The target is ribosomal protein L6 from Lithodesmiaceae, or possibly one domain of it.

Target sequence: MNKVKNYIIKIPNNIKILYQKQNNLLVIEGKLGKRILEFKTKLIINKIFKTIEITNIVSFSKANNEKKRIKAYRKTSLALLKQSFLEVSIILFKKLKLVGIGYKVIFEKIINQKFLVFKLGYSHNIYFKIPNYIKIICIKSDTILILGQSYANITQLASVIKSFKLPEPYKGKGILYDNEKIILKEGKKI

Starting minibinder sequence: SNELAEQLMDVAAESIETLYRAYPDDEGMQEYYMDRIIDLAQGNDLEALRALLEELRELEAEANNN

Here is the predicted structure of the unmutated complex.
């Protein structure tokens, strides 16, 4: 009977890998590009079952809580690997919604540069320059769709935009992620 | 740099923009074509996605003539 190994991931059929043991580097190549990942623990590649195991073998571990630290690192490494498989395989999408009466976003081109212009109830408009590496689409002046190849870039951009108007707890007004739920406070009704 | 990814994103973005111009108030048609755009873009089918963009451009042109 084989033990269940929680740190094993199957290599998708559309992805090619190259593991460089000398530097503990993994090169991941899909149809949309490649990524080079460096790991702190050794990997085991099973070419027959097409799996990658993230081991607990580390060169320099001296702390009393070493087992706990290694377990957390292995979980993070597994998530990064899964994310990297997606980044080389498919285009990533992120959606933001503007919630609130009079809250709007429009696309403007100013002096050959592309901007998002936000009307969020402030005394002024907020101008946001659109980066070259990302595609942004405004839908019905209340929805922003972000397209890109990098989870980090899309998430960072979405976070910056969301920071223009964080949702408030009474009416839920602000900039929200598509699936974000806000637990509203019950205000005095009378 | 990956030309396929850039072309997929460009054509997908233009397809989505064209879709909402062609059907600004029809949630059913918006949902139907959005699902098709996303499926083709994430399936890396650039030729089919370009064909869908041309279909959407024709639909937009028909909407503007009415």
């Amino acid at each position: 009977m084989n033990k269940v190994k929680n740190y094993i991931i199957k290599i998708p059929n559309n992805i090619k890998i190259l593991y460089q043991k000398q530097n503990n580097l993994l090169v991941i190549e899909g149809k949309l590009g490649k990524r080079i990942l460096e790991f702190k623990t050794k990997l085991i590649i099973n070419k027959i079952f097409k799996t990658i195991e993230i081991t607990n073998i580390v060169s320099f571990s001296k702390a009393n809580n070493e087992k706990k630290r290694i377990k957390a690192y292995r979980k993070t490494s597994l998530a990064l690997l899964k994310q990297s498989f997606l980044e080389v395989s498919i285009i990533l999408f992120k959606k933001l919604k503007l919630v609130g009466i009079g809250y709007k976003v429009i696309f403007e081109k100013i002096i050959n540069q592309k901007f998002l212009v936000f009307k969020l109830g402030y005394s002024h408009n907020i101008y946001f320059k659109i980066p070259n590496y990302i595609k942004i689409i405004c839908i019905k002046s209340d929805t922003i769709l972000i397209l890109g190849q990098s989870y980090a870039n899309i998430t960072q951009l979405a976070s910056v935009i969301k920071s223009f108007k964080l949702p408030e707890p009474y009416k839920g007004k602000g900039i929200l992620y598509d699936n974000e739920k806000i637990i509203l406070k019950e205000g005095k009704k009378i | 740099s990956n030309e396929l990814a850039e072309q997929l994103m460009d054509v997908a973005a233009e397809s989505i923009e064209t879709l909402y111009r062609a059907y600004p108030d029809d949630e059913g048609m918006q949902e139907y074509y959005m699902d098709r755009i996303i499926d083709l873009a994430q399936g890396n089918d650039l030729e089919a996605l370009r064909a869908l963009l041309e279909e959407l451009r024709e639909l937009e042109a028909e909407a503007n003539n009415n």

All structures and effects on binding reported here were computed, and none was measured experimentally.

## Variant 1: D10A

D10A left predicted affinity essentially unchanged and was not kept. In the binder's first helix, D10 had formed a salt bridge with target K135, which alanine only grazed. This charge pair appeared dispensable in the starting design.

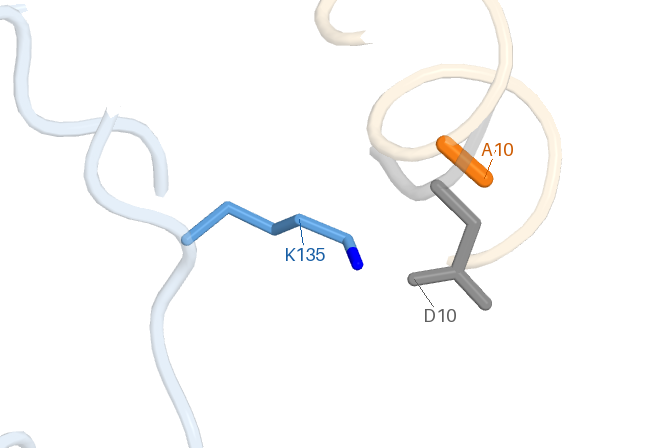
D10A is shown near target K135, with the old side chain gray, the new one orange and target residues blue, as in all close-ups. Dashes in these pictures mark polar contacts in a single prediction; only those that persist from model to model count as bonds in the text.

## Variant 2: A13I

Predicted affinity rose with A13I, making this the best design so far. Alanine in the first helix had contacted only target I137, whereas isoleucine also reached K135. Binder E6 gained a salt bridge with that lysine, and binder M9 settled against it. The larger branched side chain probably covered more nonpolar surface, including the hydrocarbon stem of K135.

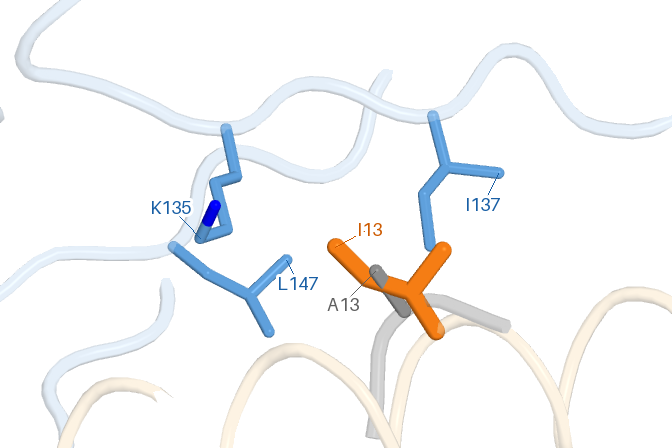
A13I is shown with target K135, I137 and L147.

## Variant 3: T18S

T18S made no appreciable difference to predicted affinity and was set aside. Neither threonine nor serine at this first-helix position made lasting contact with the target, so the lost methyl group probably mattered little.

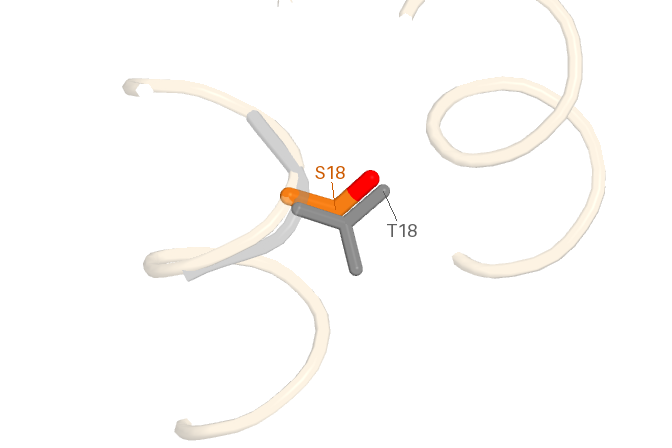
T18S is shown with no target residue close enough to draw.

## Variant 4: Y20F

With Y20F, predicted affinity held steady, and tyrosine was retained. Both rings lay against target I139 and K140 from the binder's first helix, suggesting that the contact did not require the hydroxyl group.

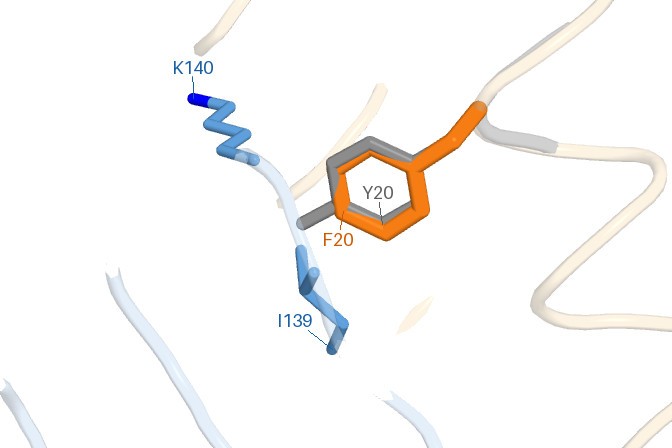
Y20F is shown with target I139 and K140.

## Variant 5: E6A+I16A+I38F

E6A+I16A+I38F sharply lowered predicted affinity. In the first helix, E6A removed the salt bridge to target K135, and I16A removed a hydrophobic contact with target I137. In the second helix, F38 met target F93 as isoleucine had, but binder A41 lost its contact with that ring. Any of these changes could have contributed, and none was carried forward.

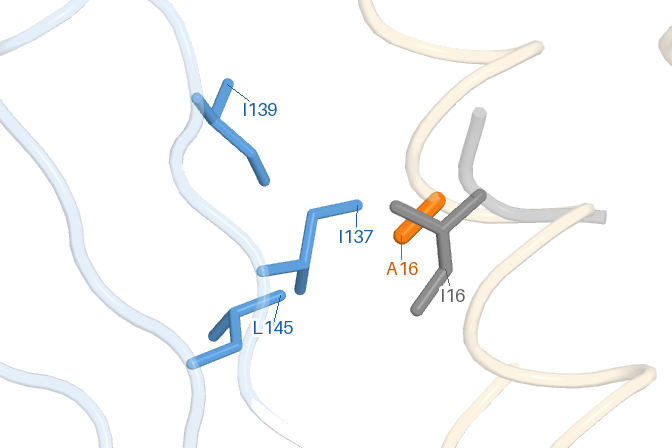
I16A is shown with target I137, I139 and L145.

## Variant 6: E17F+A41T+E62A

E17F+A41T+E62A raised predicted affinity and became the best design so far, with A13I still in place. E17 in the first helix had made no stable contact, while phenylalanine rested against target I137. In the second helix, T41 preserved alanine's contact with target F93 and added one with I91. Position 62, in the third helix, stayed clear of the target. Wider coverage of the two hydrophobic patches plausibly explained the gain, although no mutation was tested alone.

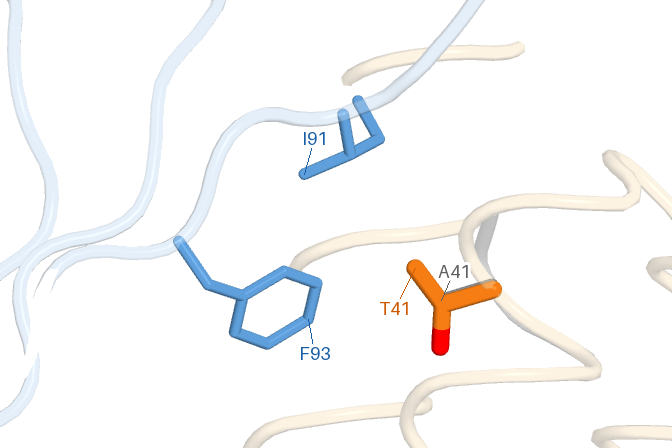
A41T is shown with target I91 and F93.

## Variant 7: N2S+T18S+G43A

Predicted affinity fell with N2S+T18S+G43A, and the variant was discarded. Near the binder's N-terminus, N2 had brushed target L32 and Q149, whereas serine lay against L32 and hydrogen-bonded to its backbone. Positions 18 and 43 did not engage the target before or after. These contacts did not explain the decline. T18S had been neutral earlier, and one untested possibility was that the end of the second helix needed the backbone freedom of G43.

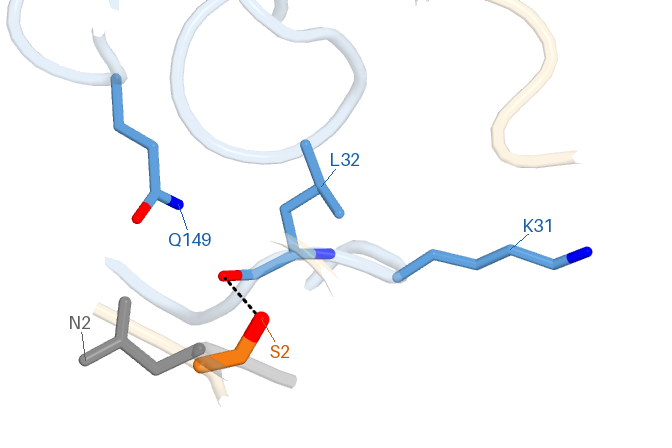
N2S is shown with target K31, L32 and Q149.

## Variant 8: E6D+L8P+F17L

E6D+L8P+F17L produced a large fall in predicted affinity and was dropped. The complex could not be modelled reliably, leaving the new contacts unknown. Previously, binder E6, L8 and F17 had engaged target K135, I91 and I137, respectively. Proline may have disrupted the first helix, which carried all three, and the shorter aspartate and smaller leucine may also have contributed.

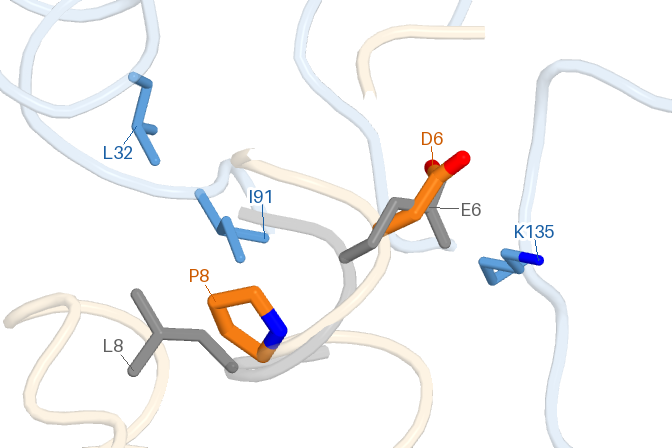
L8P and E6D are shown with target L32, I91 and K135.

## Variant 9: A61E

Predicted affinity scarcely moved with A61E, which was not adopted. Neither residue at this third-helix position contacted the target, so the added charge probably had little bearing on the interface.

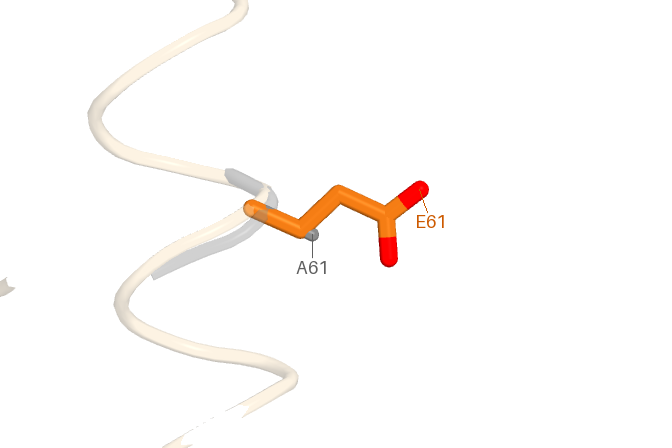
A61E is shown with no target residue close enough to draw.

## Variant 10: L8Y+F17H+I38P

For L8Y+F17H+I38P, predicted affinity fell steeply, and the variant was rejected. Y8 kept leucine's contact with target I91, reached L32 and hydrogen-bonded to K31. The more polar H17 only skimmed target I137, where phenylalanine had rested. P38 still met target F93, but binder Q42 lost both its contact with that ring and its hydrogen bond to the target's I91 backbone. Binder N44 traded contact with target L32 for a backbone hydrogen bond to K31. Proline may have distorted the second helix, although its effect was not isolated.

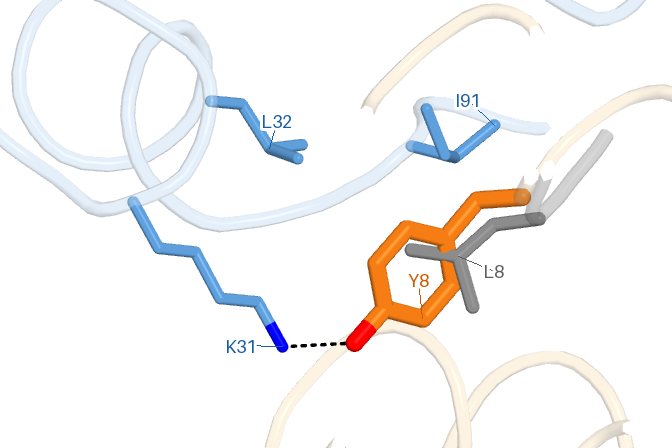
L8Y is shown with target K31, L32 and I91.

## Variant 11: N2V+M9R+F17L

A large drop in predicted affinity ruled out N2V+M9R+F17L. Binder M9 had nestled among target I91, K135, L147 and G148, and arginine retained only I91. L17 no longer reached target I137, and V2, like asparagine, only brushed target L32. Binder A5 gained contact with L32, while binder I16 lost target I139. A positive charge in a largely nonpolar site beside a lysine was a likely liability, though the loss at position 17 could also have mattered.

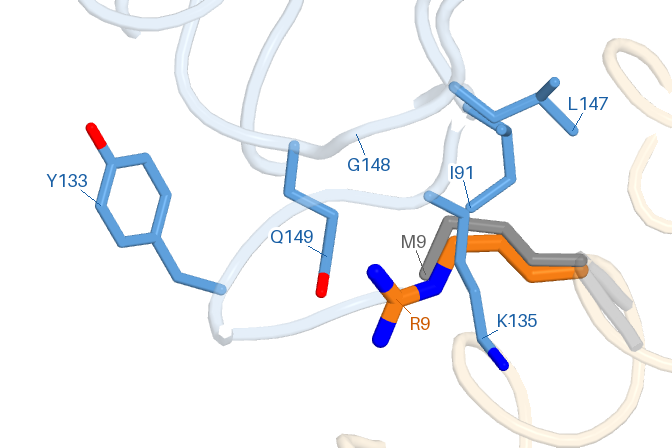
M9R is shown with target I91, Y133, K135, L147, G148 and Q149.

## Variant 12: A5L+A12D+E27Q

A5L+A12D+E27Q greatly reduced predicted affinity and was not kept. No dependable binding arrangement emerged. In the best design so far, binder A5 sat against target Q149, while A12 and E27 lightly touched target L147 and K140, respectively. Leucine may have crowded the interface, and aspartate may have placed a charge beside hydrophobic L147, but neither explanation could be confirmed.

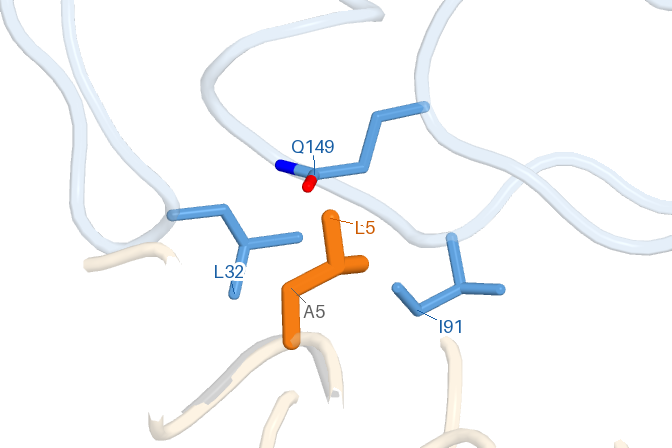
A5L is shown with target L32, I91 and Q149, with the variant laid onto the earlier design's pose.

## Variant 13: I16K

I16K alone caused predicted affinity to fall sharply, so isoleucine stayed. It had contacted target I137 and I139, whereas lysine kept only I137 and hydrogen-bonded to the C138 backbone. Binder F17 lost target I137, and binder Y20 lost target I139 and K140. Binder E27 gained contact and a salt bridge with K140, but the new polar interactions apparently could not replace the hydrophobic packing along this strand.

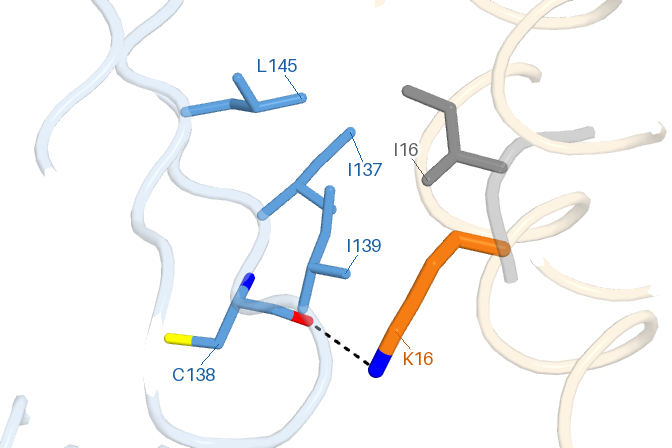
I16K is shown with target I137, C138, I139 and L145.

## Variant 14: S1H

S1H left predicted affinity about level and was not carried forward. The binder's terminal serine had made a backbone-to-backbone hydrogen bond with target K31, while histidine made no persistent contact. That bond, at a probably mobile chain end, seemed to contribute little.

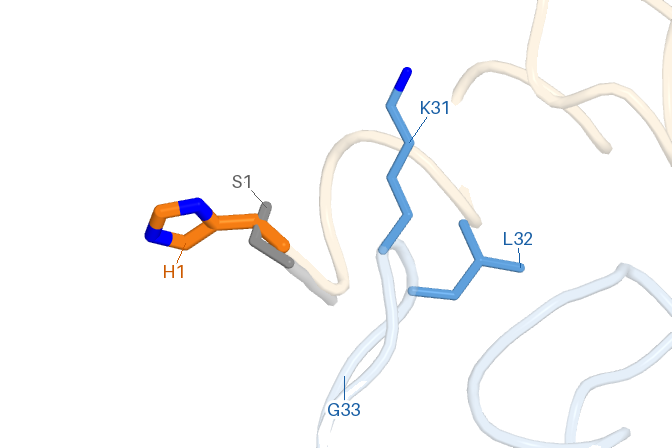
S1H is shown with target K31, L32 and G33.

## Variant 15: S1D+E6K+L8M

Predicted affinity fell substantially with S1D+E6K+L8M, which was discarded. D1 lost the hydrogen bond to target K31 and only grazed Q149, while binder N44 gained a backbone hydrogen bond to K31. M8 preserved leucine's contact with target I91. E6K removed the salt bridge to target K135 and may have introduced repulsion. This charge reversal was the likeliest cause, although it was not tested separately.

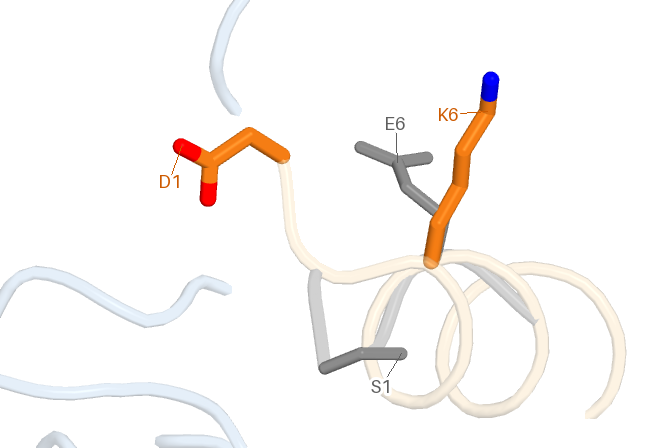
S1D and E6K are shown with the old binder laid onto the new pose and no target residue close enough to draw.

## Variant 16: N2S+I13A+Y20G

N2S+I13A+Y20G lowered predicted affinity and was not adopted. S2 only brushed target L32, which binder A5 now contacted. A13 kept target I137 but lost K135, and binder M9 also lost that lysine, consistent with a reversal of the A13I gain. G20 gave up the ring's contacts with target I139 and K140, and binder Q30 lost its hydrogen bond to K140. Both truncations probably contributed, but their effects could not be separated.

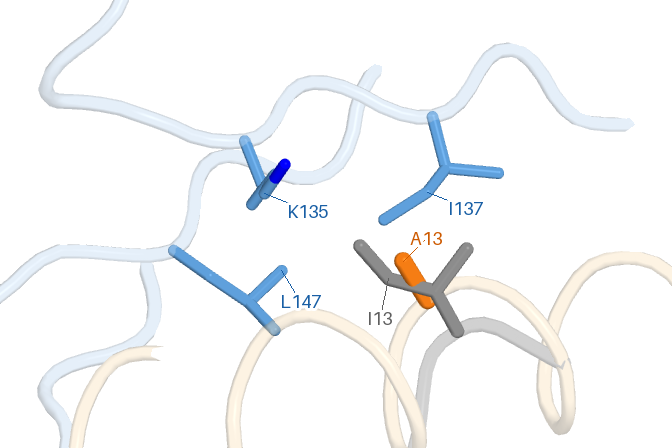
I13A is shown with target K135, I137 and L147.

## Final design and target preferences

The best design overall was variant 6, carrying A13I+E17F+A41T+E62A. Its predicted affinity exceeded that of the starting design, and its interface was modelled with confidence.

Final sequence: SNELAEQLMDVAIESIFTLYRAYPDDEGMQEYYMDRIIDLTQGNDLEALRALLEELRELEAAANNN

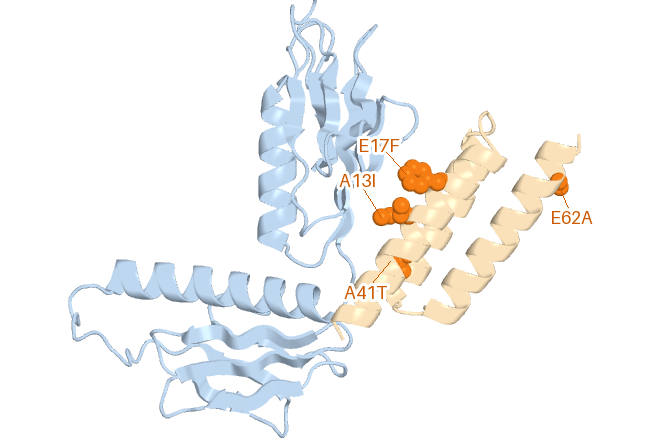
The whole final complex is shown with the target pale blue, the binder pale orange and side chains that differ from the start as orange spheres.

The predictions favored a hydrophobic face on the binder's first helix, laid along target K135, I137 and I139. Single mutations gave the clearest evidence: isoleucine was preferred to alanine at binder position 13 and to lysine at 16, and either aromatic ring tested served at 20. Combined mutations supported methionine at 9 against target I91 and L147, phenylalanine at 17 against I137, and glutamate at 6 opposite K135.

A second patch, around target I90, I91 and F93, was covered by binder L8, I38, T41 and Q42, with Q42 and N44 hydrogen-bonding to the target backbone. Nonpolar contact edged by these polar groups appeared to suit it. Binder positions 1, 10, 18 and 61 tolerated the single substitutions tried.

The predictions disfavored lysine at binder position 16 and, less certainly, positive charge at 6 or 9, bulk at 5, negative charge at 12, truncation of the hydrophobic contact residues, and proline in either binding helix. New hydrogen bonds did not rescue predicted affinity in variants that gave up hydrophobic contacts.